The target is a LysR family transcriptional regulator from Enterobacteriaceae, possibly a single domain of it.

Target sequence: MSAQDRQTLSLPSLRNLQAFIAVANALSIHQAAEQLNVTPSAVSHQIASLESWMGKKLFIRSGKGVQLTPTGEKYLREVSAAMSAIGRATDQIVKEKDNAVLRVHSSPTFGSSCL

Starting nanobody, numbered sequentially along the chain: QVQLVESGGGLVQAGGSLRLSCAASGRTSSLYAMGWFRQAQGKEREFVATIRLSGGSTYYTNSVKGRFTISRDDATNTVYLQMNSLKPEDTAIYYCAASEIDFFPGLIRPVLYDYWGQGTQVTVSS

Computed backbone of the complex, before any changes:
Amino acid sequence: MSAQDRQTLSLPSLRNLQAFIAVANALSIHQAAEQLNVTPSAVSHQIASLESWMGKKLFIRSGKGVQLTPTGEKYLREVSAAMSAIGRATDQIVKEKDNAVLRVHSSPTFGSSCL
Amino acid sequence: QVQLVESGGGLVQAGGSLRLSCAASGRTSSLYAMGWFRQAQGKEREFVATIRLSGGSTYYTNSVKGRFTISRDDATNTVYLQMNSLKPEDTAIYYCAASEIDFFPGLIRPVLYDYWGQGTQVTVSS
């Protein structure tokens, strides 16, 4: 894992956030690794890198597997809400008709009926 | 705000069935998912089932697959949990929950749900 996985401007890397969400939902490094199609050691490194970058522990590793800390539960909520908002914004743009763009592109002043 | 009201709990013998209902009222247009959690005495609240309100996709915890079915009535914003082949291990308080996050199917952690009902007791005797 390289330094380019760390984000500037108060954002962690997307790869590390994706690993965090996958582990938080599965409560298992191995299951998260399968879901992300990477190795378990890669997932473990991504989590450790995120925690180091934040200066906070998000998970507790115990004999019964992985559990979220209280900080990790708060972060899961906030990150999931942010990702949902991004998804909604993306869907709104994708669902917009390109009528205005097509009208400008294909119909200057005299060609508006070509739409 | 959203209010959730559960009904349908009770006492049933092993192998029996119950149907839980959860009616959502208030500002329900903000909801993307509804689901069920349960809490046995002395245990943490655990995920049972969730349904995405757009499209009707469902997701279940492994221990209830094939026995429980979550469904919804779009007209009334009511979600149901049909519980068949009940076992004593299913004994718990069942909570309806609703989420303003569209992050399906990853809505299996309680912290991802914004609204909760008061719970309804399900007791399965052997």
């Amino acid at each position: 894992m390289s330094a380019q996985d760390r984000q500037t401007l108060s954002l962690p890397s997307l790869r590390n956030l994706q690993a965090f969400i996958a582990v938080a939902n599965a409560l298992s490094i191995h299951q998260a690794a399968e879901q992300l199609n990477v190795t378990p050691s890669a997932v473990s490194h991504q989590i450790a890198s995120l925690e180091s970058w934040m200066g906070k522990k998000l998970f507790i590793r115990s004999g019964k597997g992985v559990q979220l800390t209280p900080t990790g539960e708060k972060y899961l909520r906030e990150v999931s809400a942010a990702m949902s908002a991004i998804g909604r914004a993306t869907d709104q743009i994708v669902k917009e008709k390109d009528n205005a763009v097509l009208r400008v592109h294909s119909s200057p002043t005299f060609g508006s009926s070509c739409l | 705000q959203v209010q959730l009201v559960e009904s349908g709990g009770g006492l049933v013998q092993a192998g029996g069935s119950l149907r839980l209902s959860c009616a959502a009222s208030g500002r329900t247009s903000s909801l993307y998912a509804m689901g069920w959690f349960r809490q046995a005495q002395g245990k943490e609240r655990e995920f049972v089932a969730t349904i995405r309100l757009s499209g009707g996709s469902t997701y279940y915890t492994n221990s209830v697959k094939g026995r429980f079915t979550i469904s919804r009535d779009d007209a009334t914003n009511t979600v149901y949990l049909q519980m068949n082949s009940l076992k004593p291990e299913d004994t718990a308080i069942y909570y309806c929950a609703a989420s303003e996050i569209d992050f399906f199917p990853g809505l299996i952690r309680p912290v991802l749900y914004d609204y909760w009902g008061q719970g309804t007791q399900v007791t399965v005797s052997s």

Nobody has measured binding here: every structure and outcome below comes from a computer prediction.

## F103Y

Q: How does the F103Y mutant bind compared with the starting design?

A: It is predicted to bind more tightly. In the binder's CDR3 loop, Phe103 rests against the target's Ile21, Ser80 and Met83. Tyrosine keeps a ring against the two hydrophobic residues and gives up Ser80. Further along the loop, Ile108 gains a backbone hydrogen bond to the target's Asn25, and Arg109 settles against Ala24 and Asn25. The benefit may come from this better seating of the loop. F103Y is kept, and this mutant becomes the parent, the design that edits are made on and compared with.

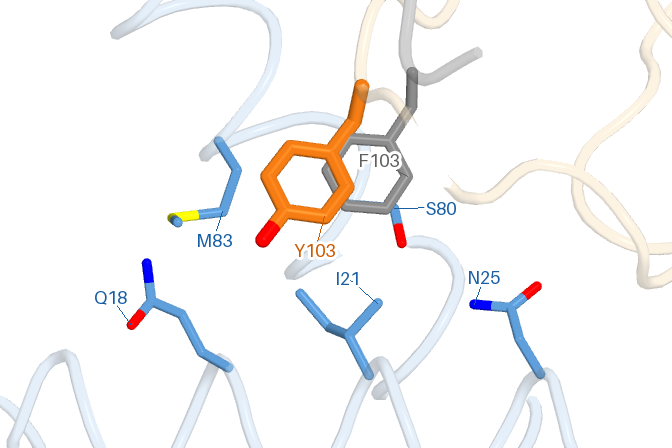
F103Y beside the target's Ile21, Ser80 and Met83, with the old side chain in gray, the new one in orange and target residues in blue. Here and below, any dashes link polar atoms that lie close in one sampled model; the text counts only contacts that most of the models share.

## G106V

Q: Would G106V make predicted binding weaker or stronger than the parent's?

A: Weaker, the model predicts. Gly106 in CDR3 only grazes the target's Asn25. Valine forms a backbone hydrogen bond there, but the binder's Arg109 loses touch with Ala24. Glycine allows backbone angles that branched valine resists, so the loop may be paying for its new bond with strain. Gly106 stays.

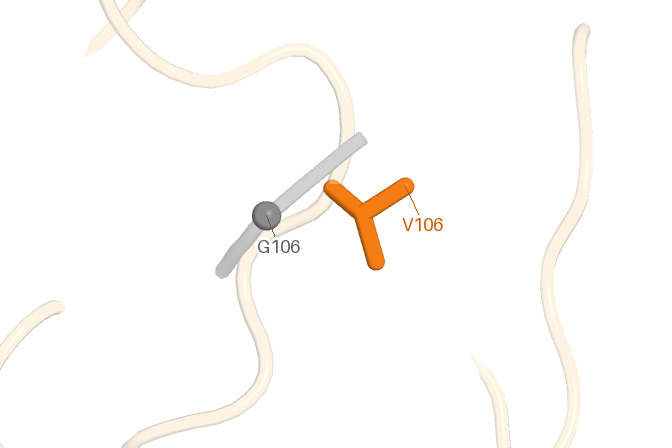
G106V, with the old binder laid onto the new pose and no target residue close enough to draw.

## Y103R

Q: What effect does Y103R have on binding?

A: An unfavourable one: predicted binding suffers. Arginine leaves the target's Ile21 and Met83 for Gly87 and Arg88, and forms a salt bridge with Asp91. The binder's Phe104 picks up Ile21, but Arg109 comes away from Ala24 and Asn25. A new charge pair seems a poor trade for a ring on that hydrophobic patch, and the parent keeps Tyr103.

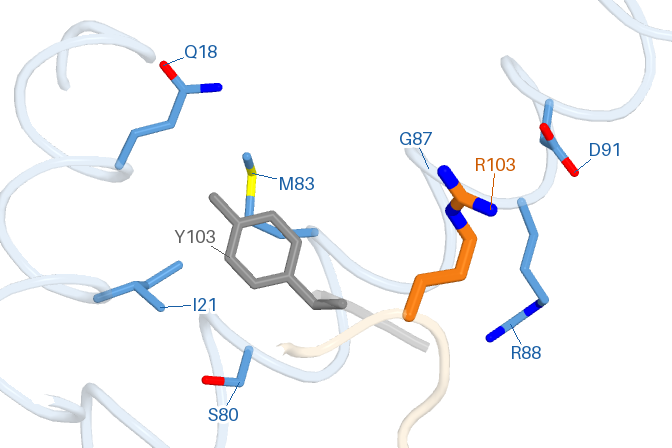
Y103R among the target's Ile21, Met83, Gly87, Arg88 and Asp91.

## Y113W

Q: If the binder carried Y113W, would modelled binding get stronger?

A: No, it is expected to weaken instead. Tyrosine and tryptophan at this CDR3 position both just skim the target's Arg77, so the larger ring adds no grip. Meanwhile, the binder's Ile108 loses its hydrogen bond to Asn25, and Arg109 loses Ala24. The extra bulk may nudge the loop out of place. The edit is dropped.

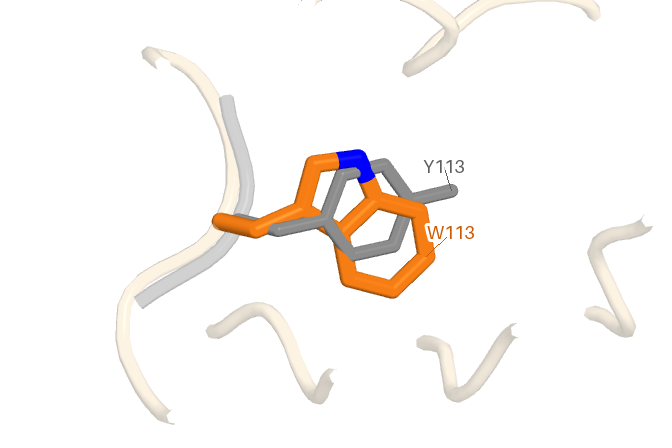
Y113W, with no target residue near enough to be shown.

## R109K

Q: Is R109K expected to increase affinity?

A: No, a decrease is expected. Arg109 in CDR3 lies against the target's Ala24, Asn25 and Leu76 and forms a salt bridge with Glu73. Lysine keeps only Leu76. The charge is the same, which suggests that the site needs arginine's reach and its broad, flat guanidinium group. Arg109 is retained.

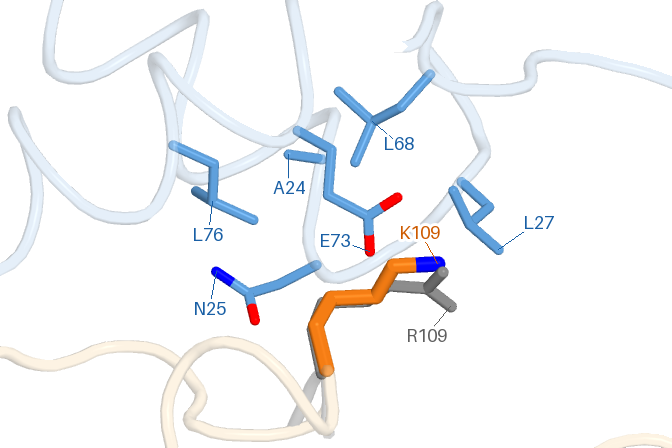
R109K with the target's Ala24, Asn25, Glu73 and Leu76.

## I101T

Q: Does I101T improve, impair or maintain binding?

A: It is predicted to impair it severely. Ile101 in CDR3 sits on a target helix, against Arg77, Ser80 and Ala81. With threonine, the model cannot place the binder reliably. Threonine is branched like isoleucine but shorter and polar, so hydrophobic bulk is probably what this spot needs. The parent stands.

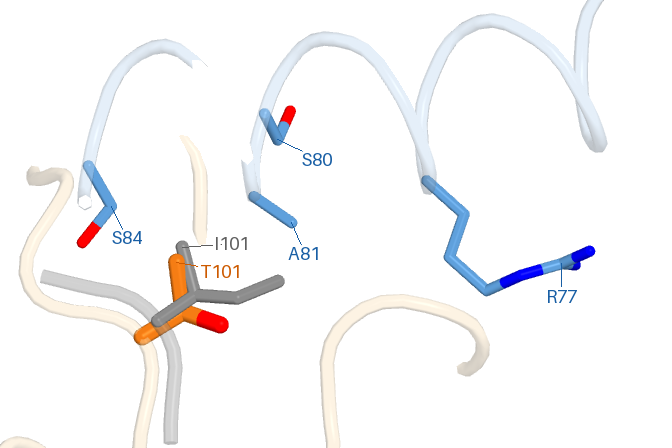
I101T near the target's Arg77, Ser80 and Ala81.

## V111T

Q: How does the V111T mutant bind relative to the parent?

A: More weakly, according to the prediction. Val111 in CDR3 brushes the target's Glu73, Leu76 and Arg77, while threonine brushes only Glu73 and Arg77. The binder's Ile108 also loses its hydrogen bond to Asn25, and Arg109 slips off that same residue. The two side chains have nearly the same shape, so valine's nonpolar character may help hold the loop together. Val111 stays.

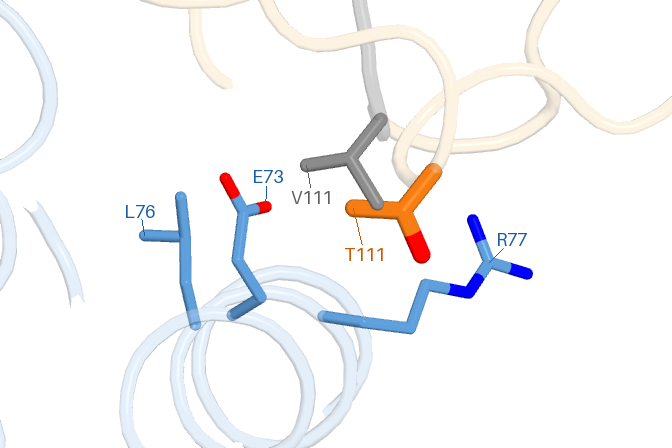
V111T beside the target's Glu73, Leu76 and Arg77.

## D114N

Q: Is the D114N mutant predicted to bind more weakly or more strongly?

A: More weakly, the model suggests. Asp114, near the end of CDR3, forms a salt bridge with the target's Arg77. Asparagine is similar in size but uncharged, and holds no lasting contact. The binder's Pro105 now meets Gln35 and Val111 leans on Arg77, but these gains apparently cannot replace the charge pair. The edit is set aside.

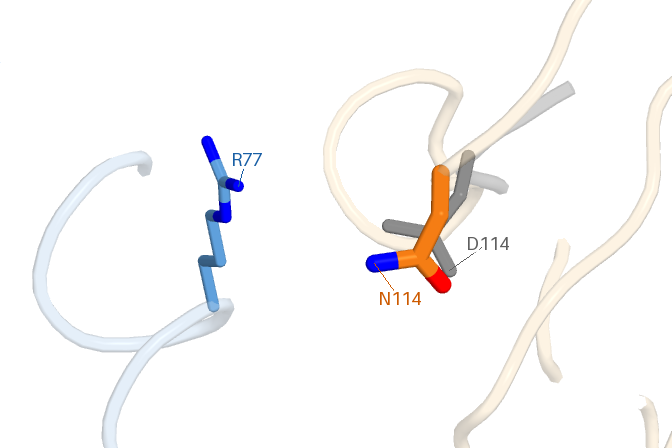
D114N and the target's Arg77.

## R109T

Q: What does R109T do to binding?

A: Binding suffers in the model. Like lysine, threonine keeps the target's Leu76 and loses Ala24, Asn25 and the Glu73 salt bridge. This time the binder's Ile108 also loses its hydrogen bond to Asn25. Neither a long positive substitute nor a short neutral one seems able to span the site as arginine does, so Arg109 remains.

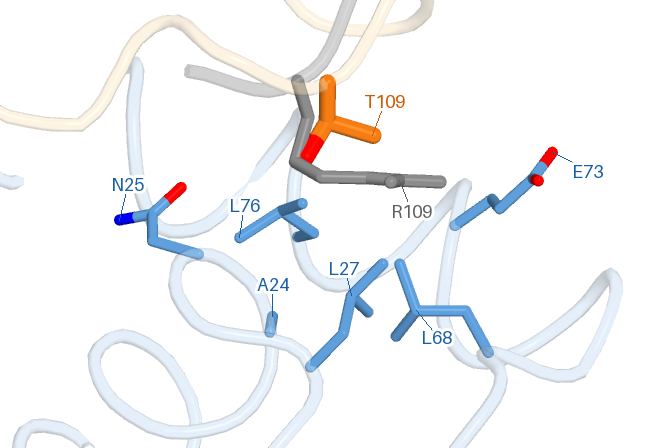
R109T with the target's Ala24, Asn25, Glu73 and Leu76.

## L112V

Q: With L112V, would the binder be expected to hold the target more strongly?

A: No, predicted binding falls sharply. Leu112 in CDR3 nestles against the target's Leu76, and the valine mutant has no trustworthy pose. Valine is hydrophobic too, but it is a carbon shorter and branches closer to the backbone, so it may simply fail to reach. Leu112 is kept.

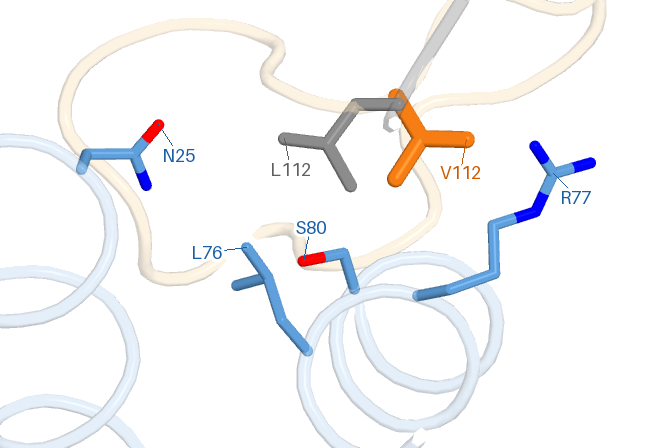
L112V laid onto the parent's pose, near the target's Leu76, Arg77 and Ser80.

## Y32Q and V111E

Q: Are Y32Q and V111E together expected to raise affinity?

A: No, they are expected to lower it. Tyr32 in CDR1 lies against the target's Arg88 and hydrogen-bonds to it, whereas glutamine only grazes Ser84 and Arg88. Glu111 loses valine's light contacts.

The whole binder shifts. Its Tyr59 and Pro105 meet the target's Gln35, and its Asn62 hydrogen-bonds to Glu34. In exchange, Ile101 loses Ala81, Tyr103 loses Met83, and Asp102 loses its backbone hydrogen bond to Ser84. Either edit could be responsible, and neither is carried forward.

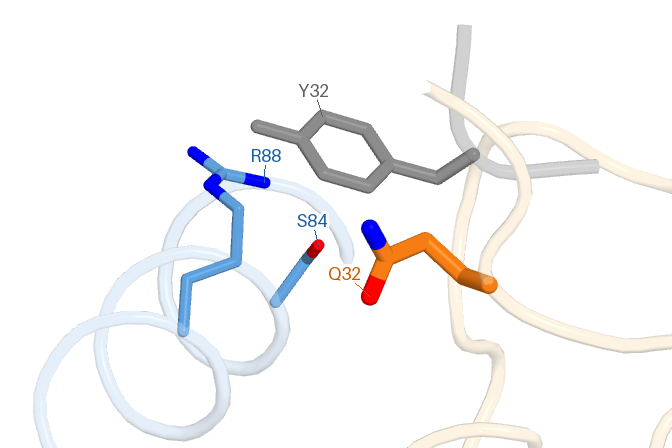
Y32Q beside the target's Ser84 and Arg88.

## D102L

Q: Is D102L likely to improve, impair or maintain binding?

A: It is expected to impair it badly. Asp102 in CDR3 hydrogen-bonds through the backbone to the target's Ser84, and with leucine no dependable pose emerges. Leucine could in principle make the same bond, so the contact alone does not explain the result. A small acidic side chain may suit these polar surroundings or help shape the loop. Asp102 stays.

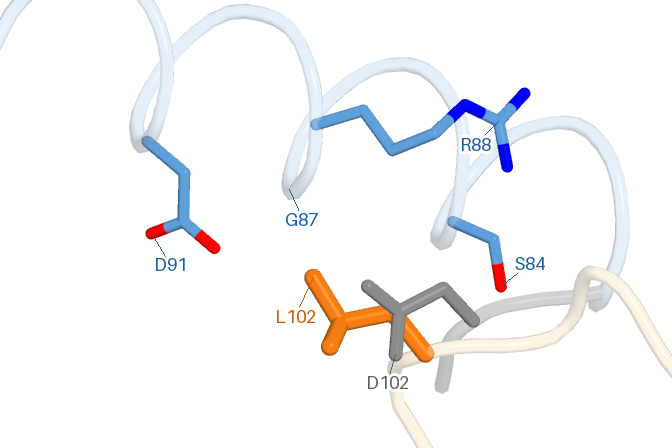
D102L near the target's Ser84, Arg88 and Asp91.

## I108P

Q: How does the I108P mutant compare with the parent?

A: It is predicted to bind more tightly. Proline still rests on the target's Asn25, although the backbone hydrogen bond that Ile108 made is gone. The contacts therefore do not account for the gain. Perhaps a more compact side chain fits better here, or proline steadies the loop. I108P joins F103Y in the new parent.

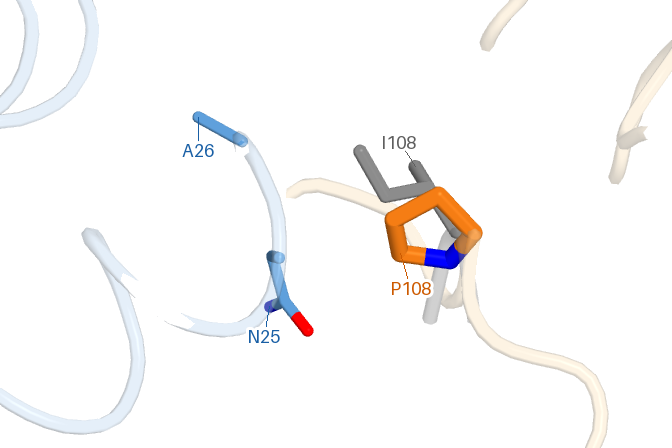
I108P next to the target's Asn25 and Ala26.

## D102Y and D114V

Q: Would a mutant with D102Y and D114V be expected to bind more weakly or more strongly?

A: Far more weakly, the model predicts. In the parent, Asp102 has its backbone bond to the target's Ser84 and Asp114 pairs with Arg77. With both replaced by uncharged residues, the model finds no convincing placement. The blame cannot be divided, though each position has already fared poorly when changed alone to something else. Both aspartates remain.

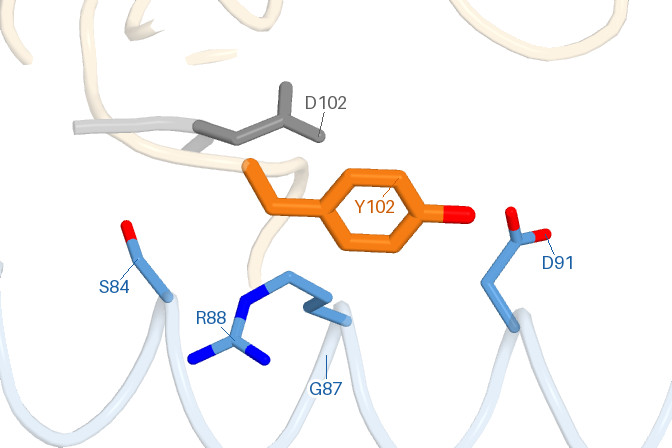
D102Y near the target's Ser84, Arg88 and Asp91.

## G55D and P108A

Q: What is the combined effect of G55D and P108A?

A: Strongly favourable: predicted binding improves a great deal. Position 55 in CDR2 has no stable target contact as either glycine or aspartate. Ala108 keeps proline's contact with the target's Asn25 and restores the backbone hydrogen bond. The binder's Leu107 adds another backbone bond to Asn25, and Val111 adds one to Arg77, while Tyr32 loses its hydrogen bond to Arg88.

A small side chain without proline's ring may let the loop's backbone lie closer to the target. Still, neither edit is tested alone, so the credit belongs to the pair. Both enter the parent.

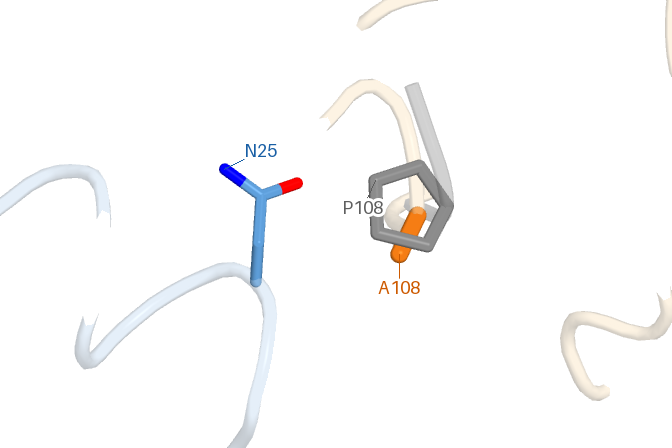
P108A against the target's Asn25.

## Y113D

Q: If the binder carried Y113D, would its modelled grip tighten?

A: No, it is predicted to loosen drastically. Tyr113 has only a glancing contact with the target's Arg77, yet the aspartate mutant cannot be placed with confidence, despite its complementary charge. So light a contact does not explain the loss. Since tryptophan also does worse, tyrosine may be the right size to support the loop itself. It stays.

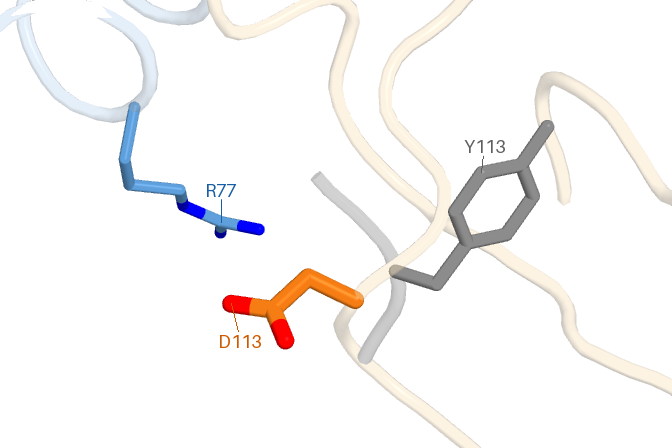
Y113D laid onto the parent's pose, with the target's Arg77.

## Y103I and V111A

Q: Should Y103I plus V111A increase predicted affinity?

A: No, a large decrease is expected. Ile103 keeps the target's Ile21 and Met83 and adds Ser80. Ala111 keeps the backbone hydrogen bond to Arg77 but no longer presses against that residue as valine does. These changes look modest for such a drop. The missing ring, the missing valine bulk or both may matter, and the pair is discarded.

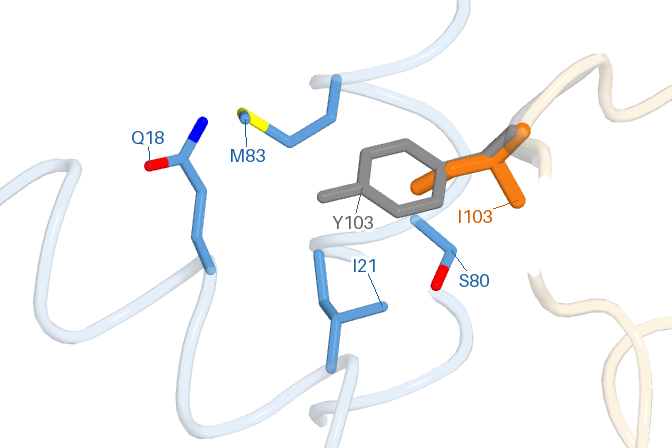
Y103I beside the target's Ile21, Ser80 and Met83.

## Y32H and Y59P

Q: Do Y32H and Y59P improve, impair or maintain binding?

A: They are predicted to impair it. The smaller His32 hardly reaches the target's Arg88, on which tyrosine rests. In CDR2, Pro59 loses tyrosine's faint contacts with Asn25, Ala26 and Gln35, and proline could also distort the local backbone. The binder's Arg109 gains Asn25, while Pro105 loses Gln35. The two effects cannot be separated, and neither edit is kept.

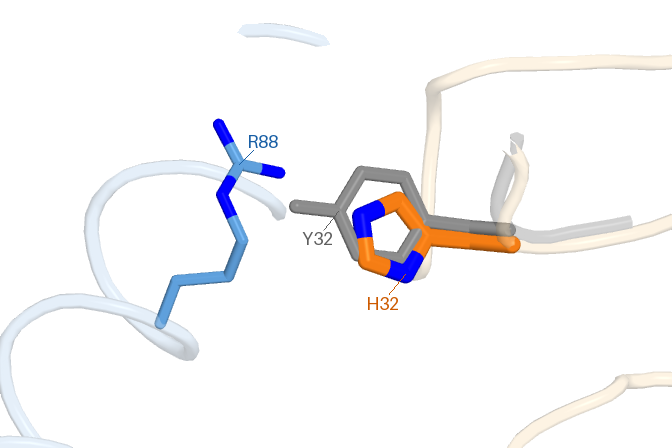
Y32H with the target's Arg88.

## The design and its target

The best design comes from the G55D and P108A mutant. Relative to the start it carries G55D, F103Y and I108A, and it is predicted to bind far better, with a confidently modelled interface.

Final sequence: QVQLVESGGGLVQAGGSLRLSCAASGRTSSLYAMGWFRQAQGKEREFVATIRLSDGSTYYTNSVKGRFTISRDDATNTVYLQMNSLKPEDTAIYYCAASEIDYFPGLARPVLYDYWGQGTQVTVSS

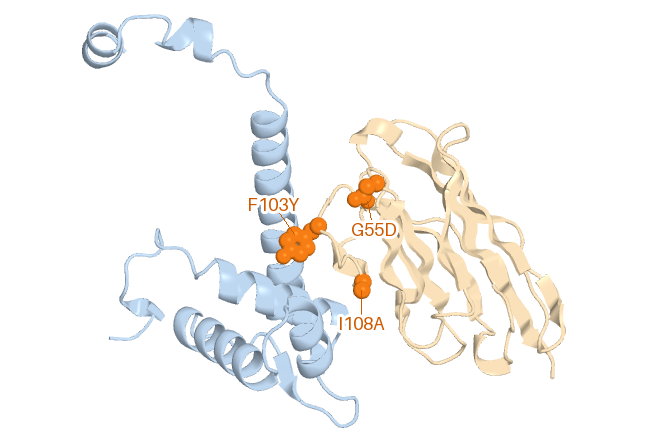
The final complex, with the target in pale blue, the binder in pale orange and side chains that differ from the start as orange spheres.

The predictions favor a binder that lays CDR3 across the target's helices. Its hydrophobic anchors are Ile101 on Arg77, Ser80 and Ala81, Tyr103 on Ile21 and Met83, and Leu112 on Leu76 and Arg77. Two charge pairs accompany them: the binder's Arg109 with Glu73, and its Asp114 with Arg77. Backbone hydrogen bonds tie the binder's Asp102 to Ser84, Leu107 and Ala108 to Asn25, and Val111 and Leu112 to Arg77.

Around these, the model prefers a compact residue at binder position 108, with alanine doing best in company with Asp55. It also favors keeping Gly106, Val111 and Tyr113, and more tentatively Tyr32 against the target's Arg88.

The changes it disfavors are shortening the anchors at 101 and 112, giving up the ring at 103, removing either aspartate at 102 or 114, and replacing Arg109, even with lysine. A new hydrogen bond or salt bridge is no guarantee of better predicted binding when the rest of the loop loses contact to make it.